# Tuning a nanobody against FlhE

The target is FlhE, a flagellar protein from Gammaproteobacteria, and the starting design is a 122-residue nanobody.

Target sequence: MLTNKSTNYALTIPVLGPVPAGSVITSVNYSWNLSTLPSGLTVSLCHDTTATCVNVTSSKNGSVSNFNGLDANKKFIYVFRVSGSGSIFPVAYGMSDQVIVNYN

Starting nanobody: QVQLVESGGGSVQAGGSLRLSCAASGSVFSIDAAGWYRQAPGKQRELVAAINDRGSTDYADFVKGRFTISRDNAKNTVYLQMNSLKPEDTAVYYCKAAIRLSRDDPYFYEYWGQGTQVTVSS

Numbering runs sequentially along each chain, without an antibody scheme. Every structure here is predicted, and every outcome is computed from those structures rather than measured.

The nanobody's CDR3 lies along a target strand, with the backbones of Phe108 and Glu110 hydrogen-bonding to FlhE's Asn8 and Ala10. In CDR1, Asp32 hydrogen-bonds to the target's Thr3, Asn4 and Tyr9. CDR2 reaches FlhE's Thr3 and Ser87, while framework residue Leu47 rests on its Tyr93.

Each round alters the working design, the best so far. Replacements are always in the nanobody.

## Round 1

Q: What happens with Asp58 to Asn, Pro106 to Val and Phe108 to Asp together?

A: The variant ranks worse. Originally, Asp58 in CDR2 and Pro106 in CDR3 only graze the target, while Phe108 lies against FlhE's Thr7 and Tyr9. Putting a charge in that ring's place may be costly, but the model finds no reliable pose, and the replacements cannot be judged separately.

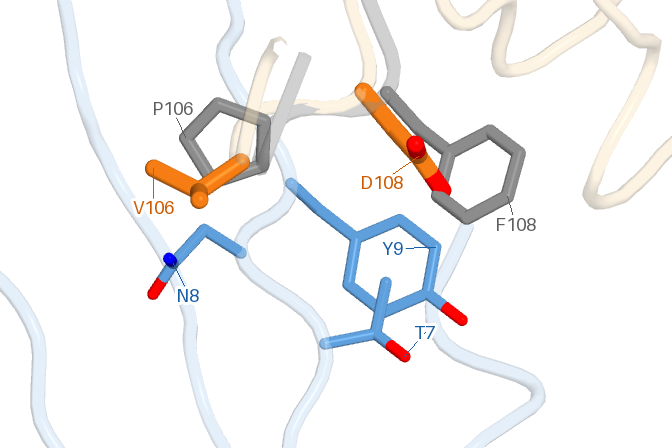
Phe108 to Asp and Pro106 to Val near target Thr7, Asn8 and Tyr9, with old side chains gray, new ones orange and target residues blue. Dashes in these pictures mark polar contacts in a single prediction; only those that persist from model to model count as bonds in the text.

## Round 2

Q: How does Gly35 to Ala fare in CDR1?

A: It comes out behind in the prediction. The glycine only brushes FlhE's Met1, yet with alanine the nanobody has no dependable placement. There may be little room for a side chain here.

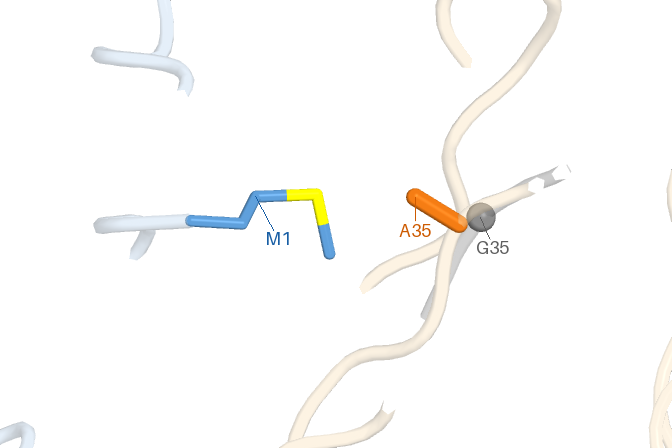
Gly35 to Ala beside the target's Met1.

## Round 3

Q: What does Tyr109 to Trp do in CDR3?

A: The modelled interaction gets much stronger. Tyrosine rests on FlhE's Ala10, and tryptophan keeps that contact while reaching Ile77. Its larger ring system probably covers these nonpolar strand residues more fully. The nanobody's Tyr107 also gains a hydrogen bond to target Thr50. Trp109 joins the working design.

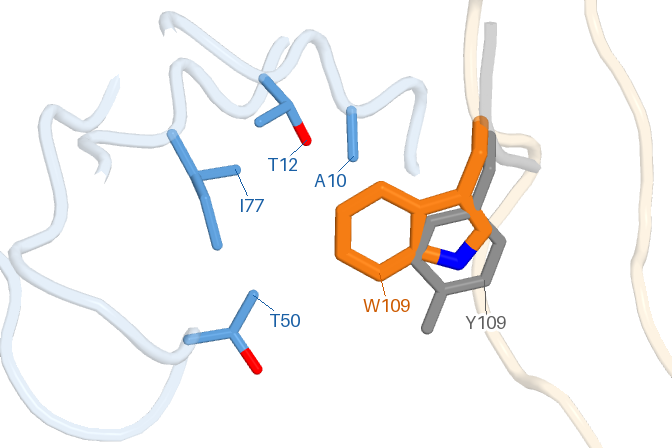
Tyr109 to Trp with target Ala10, Thr12, Thr50 and Ile77.

## Round 4

Q: What about combining Gly35 to Asn, Phe108 to Gly and Glu110 to Asp?

A: This ranks far worse, and no convincing pose emerges. The set adds bulk at position 35, removes the ring lying on FlhE's Thr7 and Tyr9, and shortens the side chain that hydrogen-bonds to its Met1 backbone. Any of these could contribute.

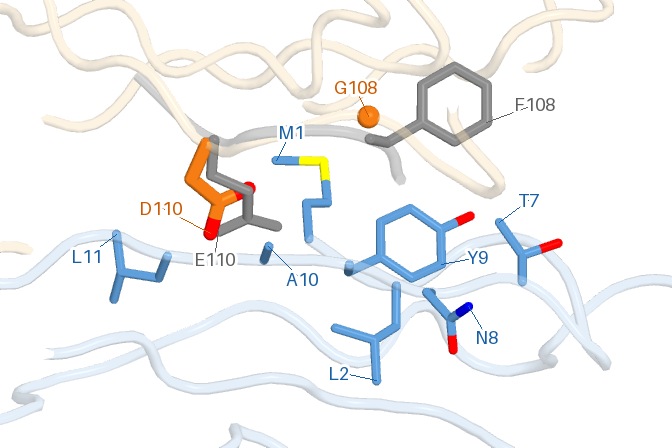
Phe108 to Gly and Glu110 to Asp, laid onto the earlier design's pose, with target Met1, Leu2 and Thr7 through Leu11.

## Round 5

Q: How does the model respond to Glu110 to Arg in CDR3?

A: The variant is far less likely to bind, by the model, which cannot place it with confidence. Glutamate can accept a hydrogen bond from the backbone of FlhE's Met1. Arginine is longer, positive and a donor, so it plausibly suits that spot poorly.

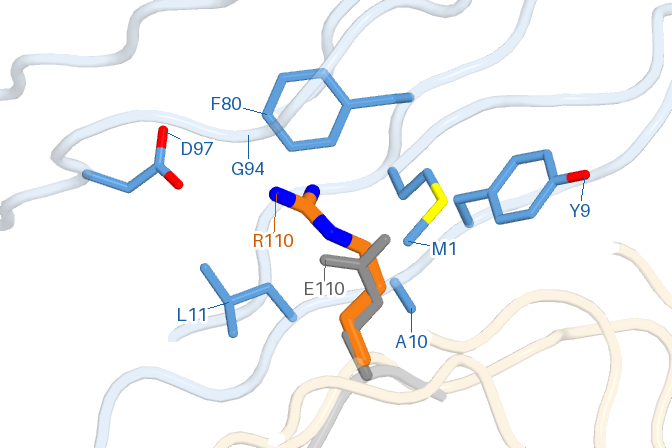
Glu110 to Arg amid target residues including Met1, Tyr9, Ala10 and Leu11.

## Round 6

Q: Where do Asp53 to Gln, Tyr107 to Arg and Phe108 to Trp leave the design?

A: Far behind in the prediction, with its pose uncertain. Asp53 in CDR2 has only glancing contact with FlhE's Asn4, but Tyr107 sits against its Asn8, Thr50 and Val79. Charging that position or enlarging the neighboring ring could disturb CDR3's fit, though neither is tested alone.

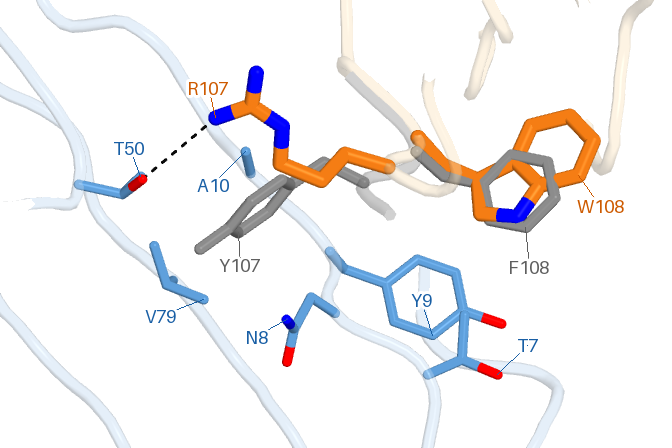
Tyr107 to Arg and Phe108 to Trp with target Thr7 through Ala10, Thr50 and Val79.

## Round 7

Q: What follows from Pro106 to Arg in CDR3?

A: The ranking is about the same. Both residues merely skim FlhE's Asn8, which suggests that this side chain has little role at the interface. The working design keeps proline.

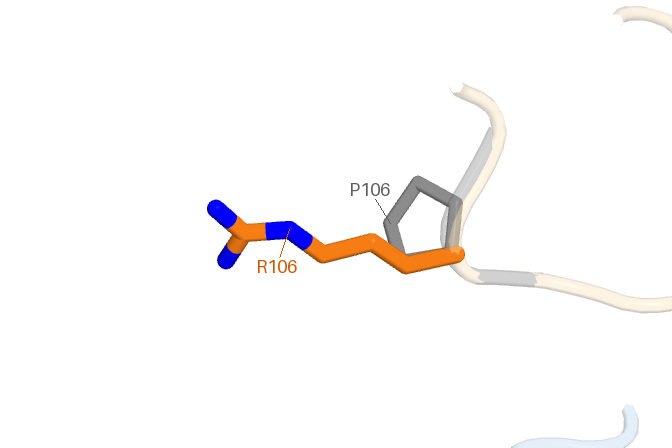
Pro106 to Arg, with no target residue close enough to be drawn.

## Round 8

Q: And Phe108 to Leu on its own?

A: Predicted binding is essentially unchanged. Leucine preserves the packing on FlhE's Thr7 and Tyr9 and the backbone bonds to Asn8 and Ala10, although the nanobody's Asp32 stops packing against Tyr9. An aromatic ring seems optional here. Phenylalanine stays.

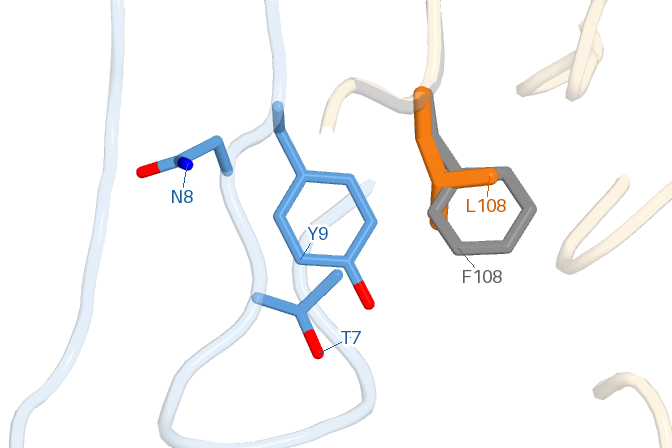
Phe108 to Leu against target Thr7, Asn8 and Tyr9.

## Round 9

Q: What does Glu110 to Asp do by itself?

A: It is predicted to bind more weakly. The backbone pairing with FlhE's Ala10 survives, but the hydrogen bond to the Met1 backbone disappears. Aspartate has the same charge and is one carbon shorter, so reach appears to matter.

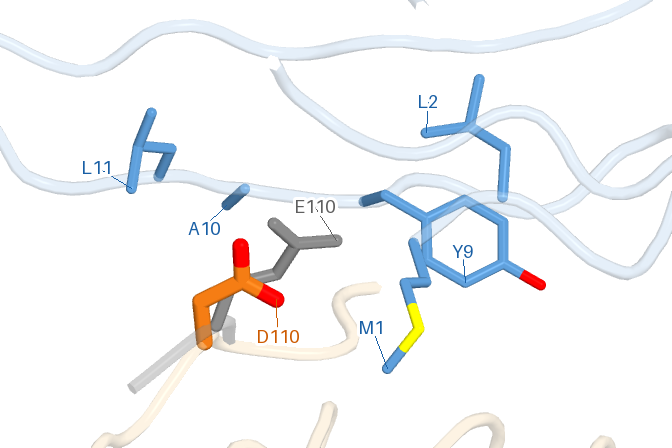
Glu110 to Asp with target Met1, Leu2, Tyr9, Ala10 and Leu11.

## Round 10

Q: How does Asn52 to Gln play out in CDR2?

A: It comes out roughly level and is not kept. Either amide rests on FlhE's Thr3. The nanobody's Ala50 and Asp58 pick up contacts with target Tyr93, while Asp32 loses its bond to Asn4 and its packing on Tyr9. These shifts may cancel.

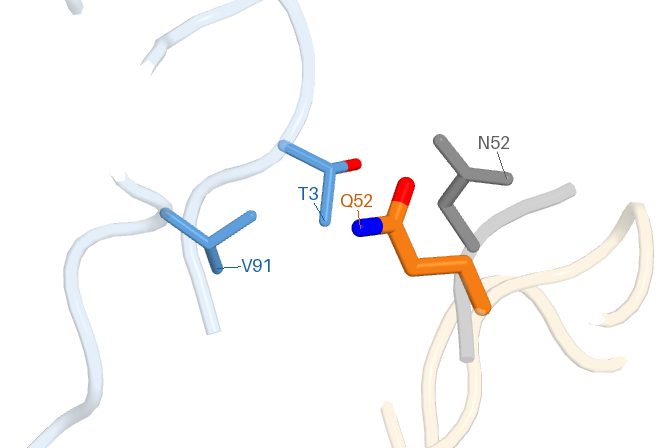
Asn52 to Gln near target Thr3 and Val91.

## Round 11

Q: What is the effect of Arg54 to Thr, also in CDR2?

A: The modelled interaction gets weaker. In the working design, arginine lightly touches FlhE's Asn4 and Ser87, whereas threonine makes no consistent contact. A long, flexible polar side chain may help reach these loops, but such faint contacts explain little.

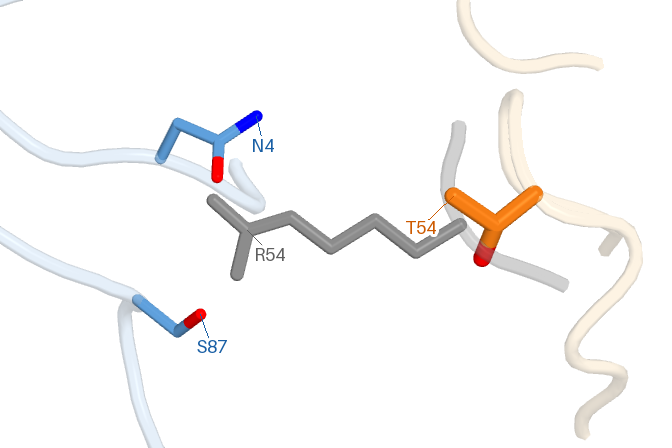
Arg54 to Thr with target Asn4 and Ser87.

## Round 12

Q: What comes of Ala33 to Leu in CDR1?

A: The prediction hardly moves. Leucine keeps alanine's contacts with FlhE's Met1 and Thr3 and extends to Tyr93, which the nanobody's Ala50 and Asp58 also engage. However, Asp32 lets go of target Asn4 and Tyr9, perhaps offsetting the gains. Alanine stays.

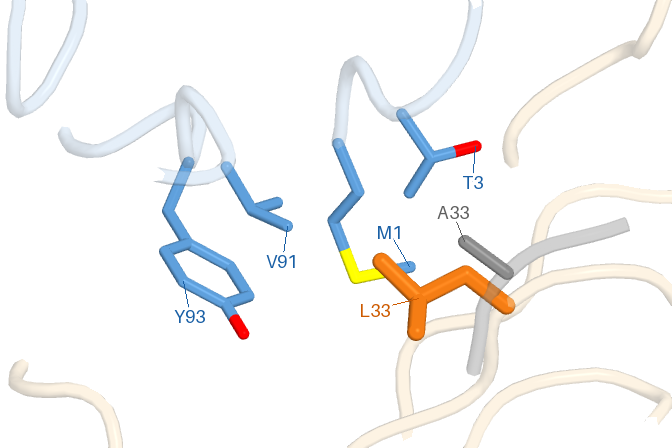
Ala33 to Leu among target Met1, Thr3, Val91 and Tyr93.

## Round 13

Q: How do Ala33 to His, Arg54 to Tyr and Phe108 to Tyr fare together?

A: They rank far worse. His33 hydrogen-bonds to FlhE's Met1 backbone and trades packing on Thr3 for Tyr9. Tyr54 has no lasting target contact, and Tyr108 keeps phenylalanine's contacts. Although the nanobody gains a bond to target Tyr93, its Asp32 loses those to Thr3, Asn4 and Tyr9. Crowding by histidine or the loss of arginine could be involved, but the effects are entangled.

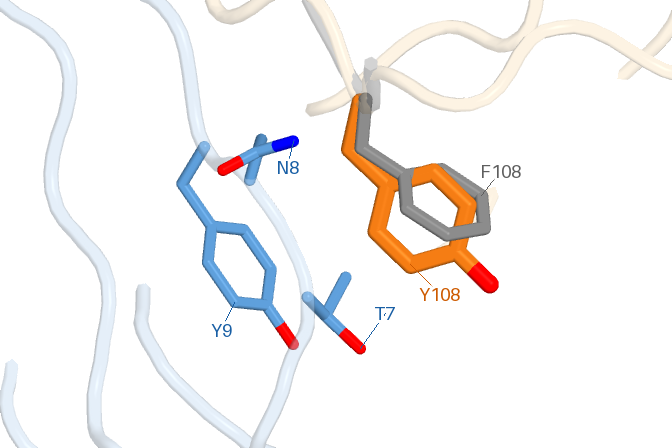
Phe108 to Tyr beside target Thr7, Asn8 and Tyr9.

## Round 14

Q: What does Tyr107 to Phe change in CDR3?

A: The design ranks about the same. Removing the hydroxyl forfeits the hydrogen bond to FlhE's Thr50, but the ring still contacts Asn8, Thr50 and Val79 and adds Ala10. The nanobody's Asp53 also gains a bond to target Asn4. The ring probably matters more than the hydroxyl. Tyrosine is retained.

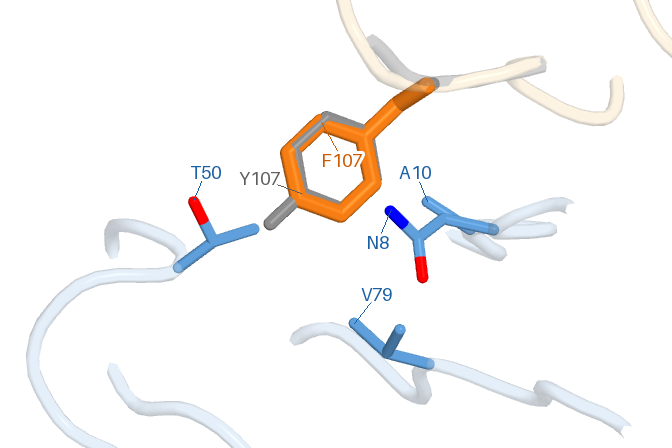
Tyr107 to Phe with target Asn8, Ala10, Thr50 and Val79.

## Round 15

Q: What happens with Ala98 to Phe in CDR3?

A: It is predicted to bind much more tightly. Alanine contacts FlhE's Tyr9, while phenylalanine spans Tyr9 and Met1, likely filling nonpolar space between them. The nanobody's Asp53 and Pro106 backbone gain hydrogen bonds to target Asn4 and Asn8, respectively. The gain comes despite Phe108 leaving Tyr9 and Glu110 losing its Met1 bond, so that bond is not indispensable. Phe98 is carried forward.

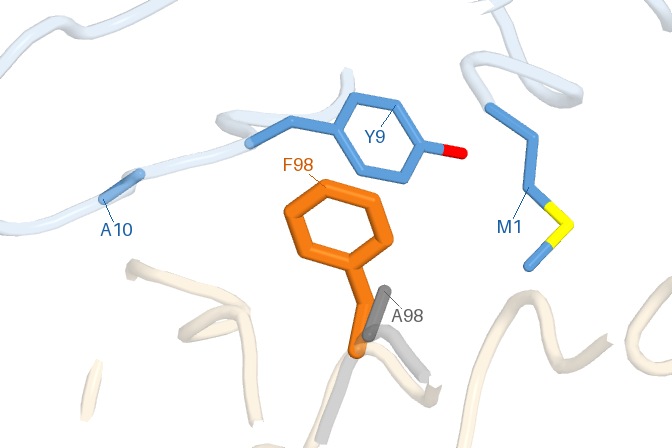
Ala98 to Phe with target Met1, Tyr9 and Ala10.

## Round 16

Q: What about Asp32 to Asn, Ala33 to Ser and Phe108 to Tyr together?

A: The set comes out ahead in the prediction. Asn32 keeps the hydrogen bond and packing with FlhE's Tyr9 but gives up the bonds to Thr3 and Asn4. Ser33 leaves Thr3, stays against Met1 and adds a hydrogen bond to its backbone, which a small hydroxyl may make without crowding. Tyr108 matches phenylalanine's contacts. No replacement can take sole credit, and all three are kept.

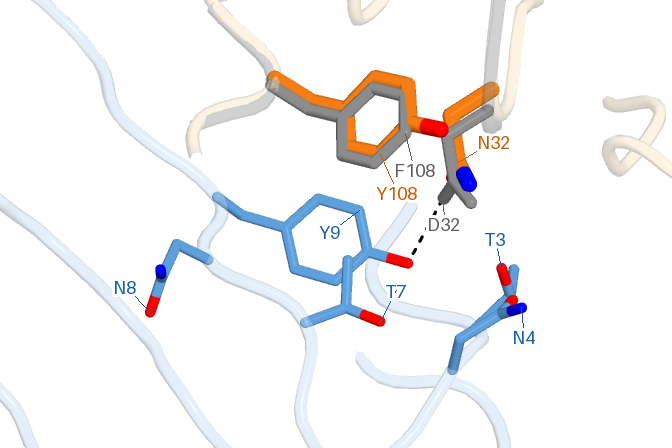
Asp32 to Asn and Phe108 to Tyr with target Thr3, Asn4, Thr7, Asn8 and Tyr9.

## The resulting design

The best design overall carries Asn32, Ser33, Phe98, Tyr108 and Trp109. It ranks far better than the start, and its interface is predicted with confidence.

Final nanobody: QVQLVESGGGSVQAGGSLRLSCAASGSVFSINSAGWYRQAPGKQRELVAAINDRGSTDYADFVKGRFTISRDNAKNTVYLQMNSLKPEDTAVYYCKAFIRLSRDDPYYWEYWGQGTQVTVSS

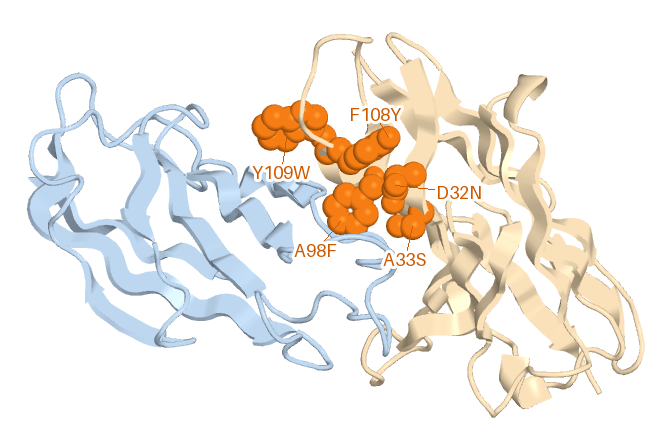
The whole final complex, with the target pale blue, the nanobody pale orange and side chains that differ from the start as orange spheres.

## What FlhE wants from a binder

The predictions favor a CDR3 that pairs its backbone, at positions 108 and 110, with FlhE's Asn8 and Ala10, flanked by large nonpolar side chains. The clearest preferences are Trp109, over target Ala10 and Ile77, and Phe98, against target Tyr9 and the start of the chain. At 107, either tyrosine or phenylalanine covers FlhE's Thr50 and Val79. Position 108 accommodates phenylalanine, leucine or, in combination, tyrosine.

In CDR1, the model favors Asn32 facing target Tyr9 and Ser33 facing Met1, though only as a set with Tyr108. Positions 52 and 106 tolerate the alternatives tested singly.

The predictions argue against adding a side chain at Gly35, exchanging Arg54 for threonine, or replacing Glu110 with aspartate or arginine. Arginine at 107 and aspartate, glycine or tryptophan at 108 appear only in poorly ranked combinations, so those cautions are less certain.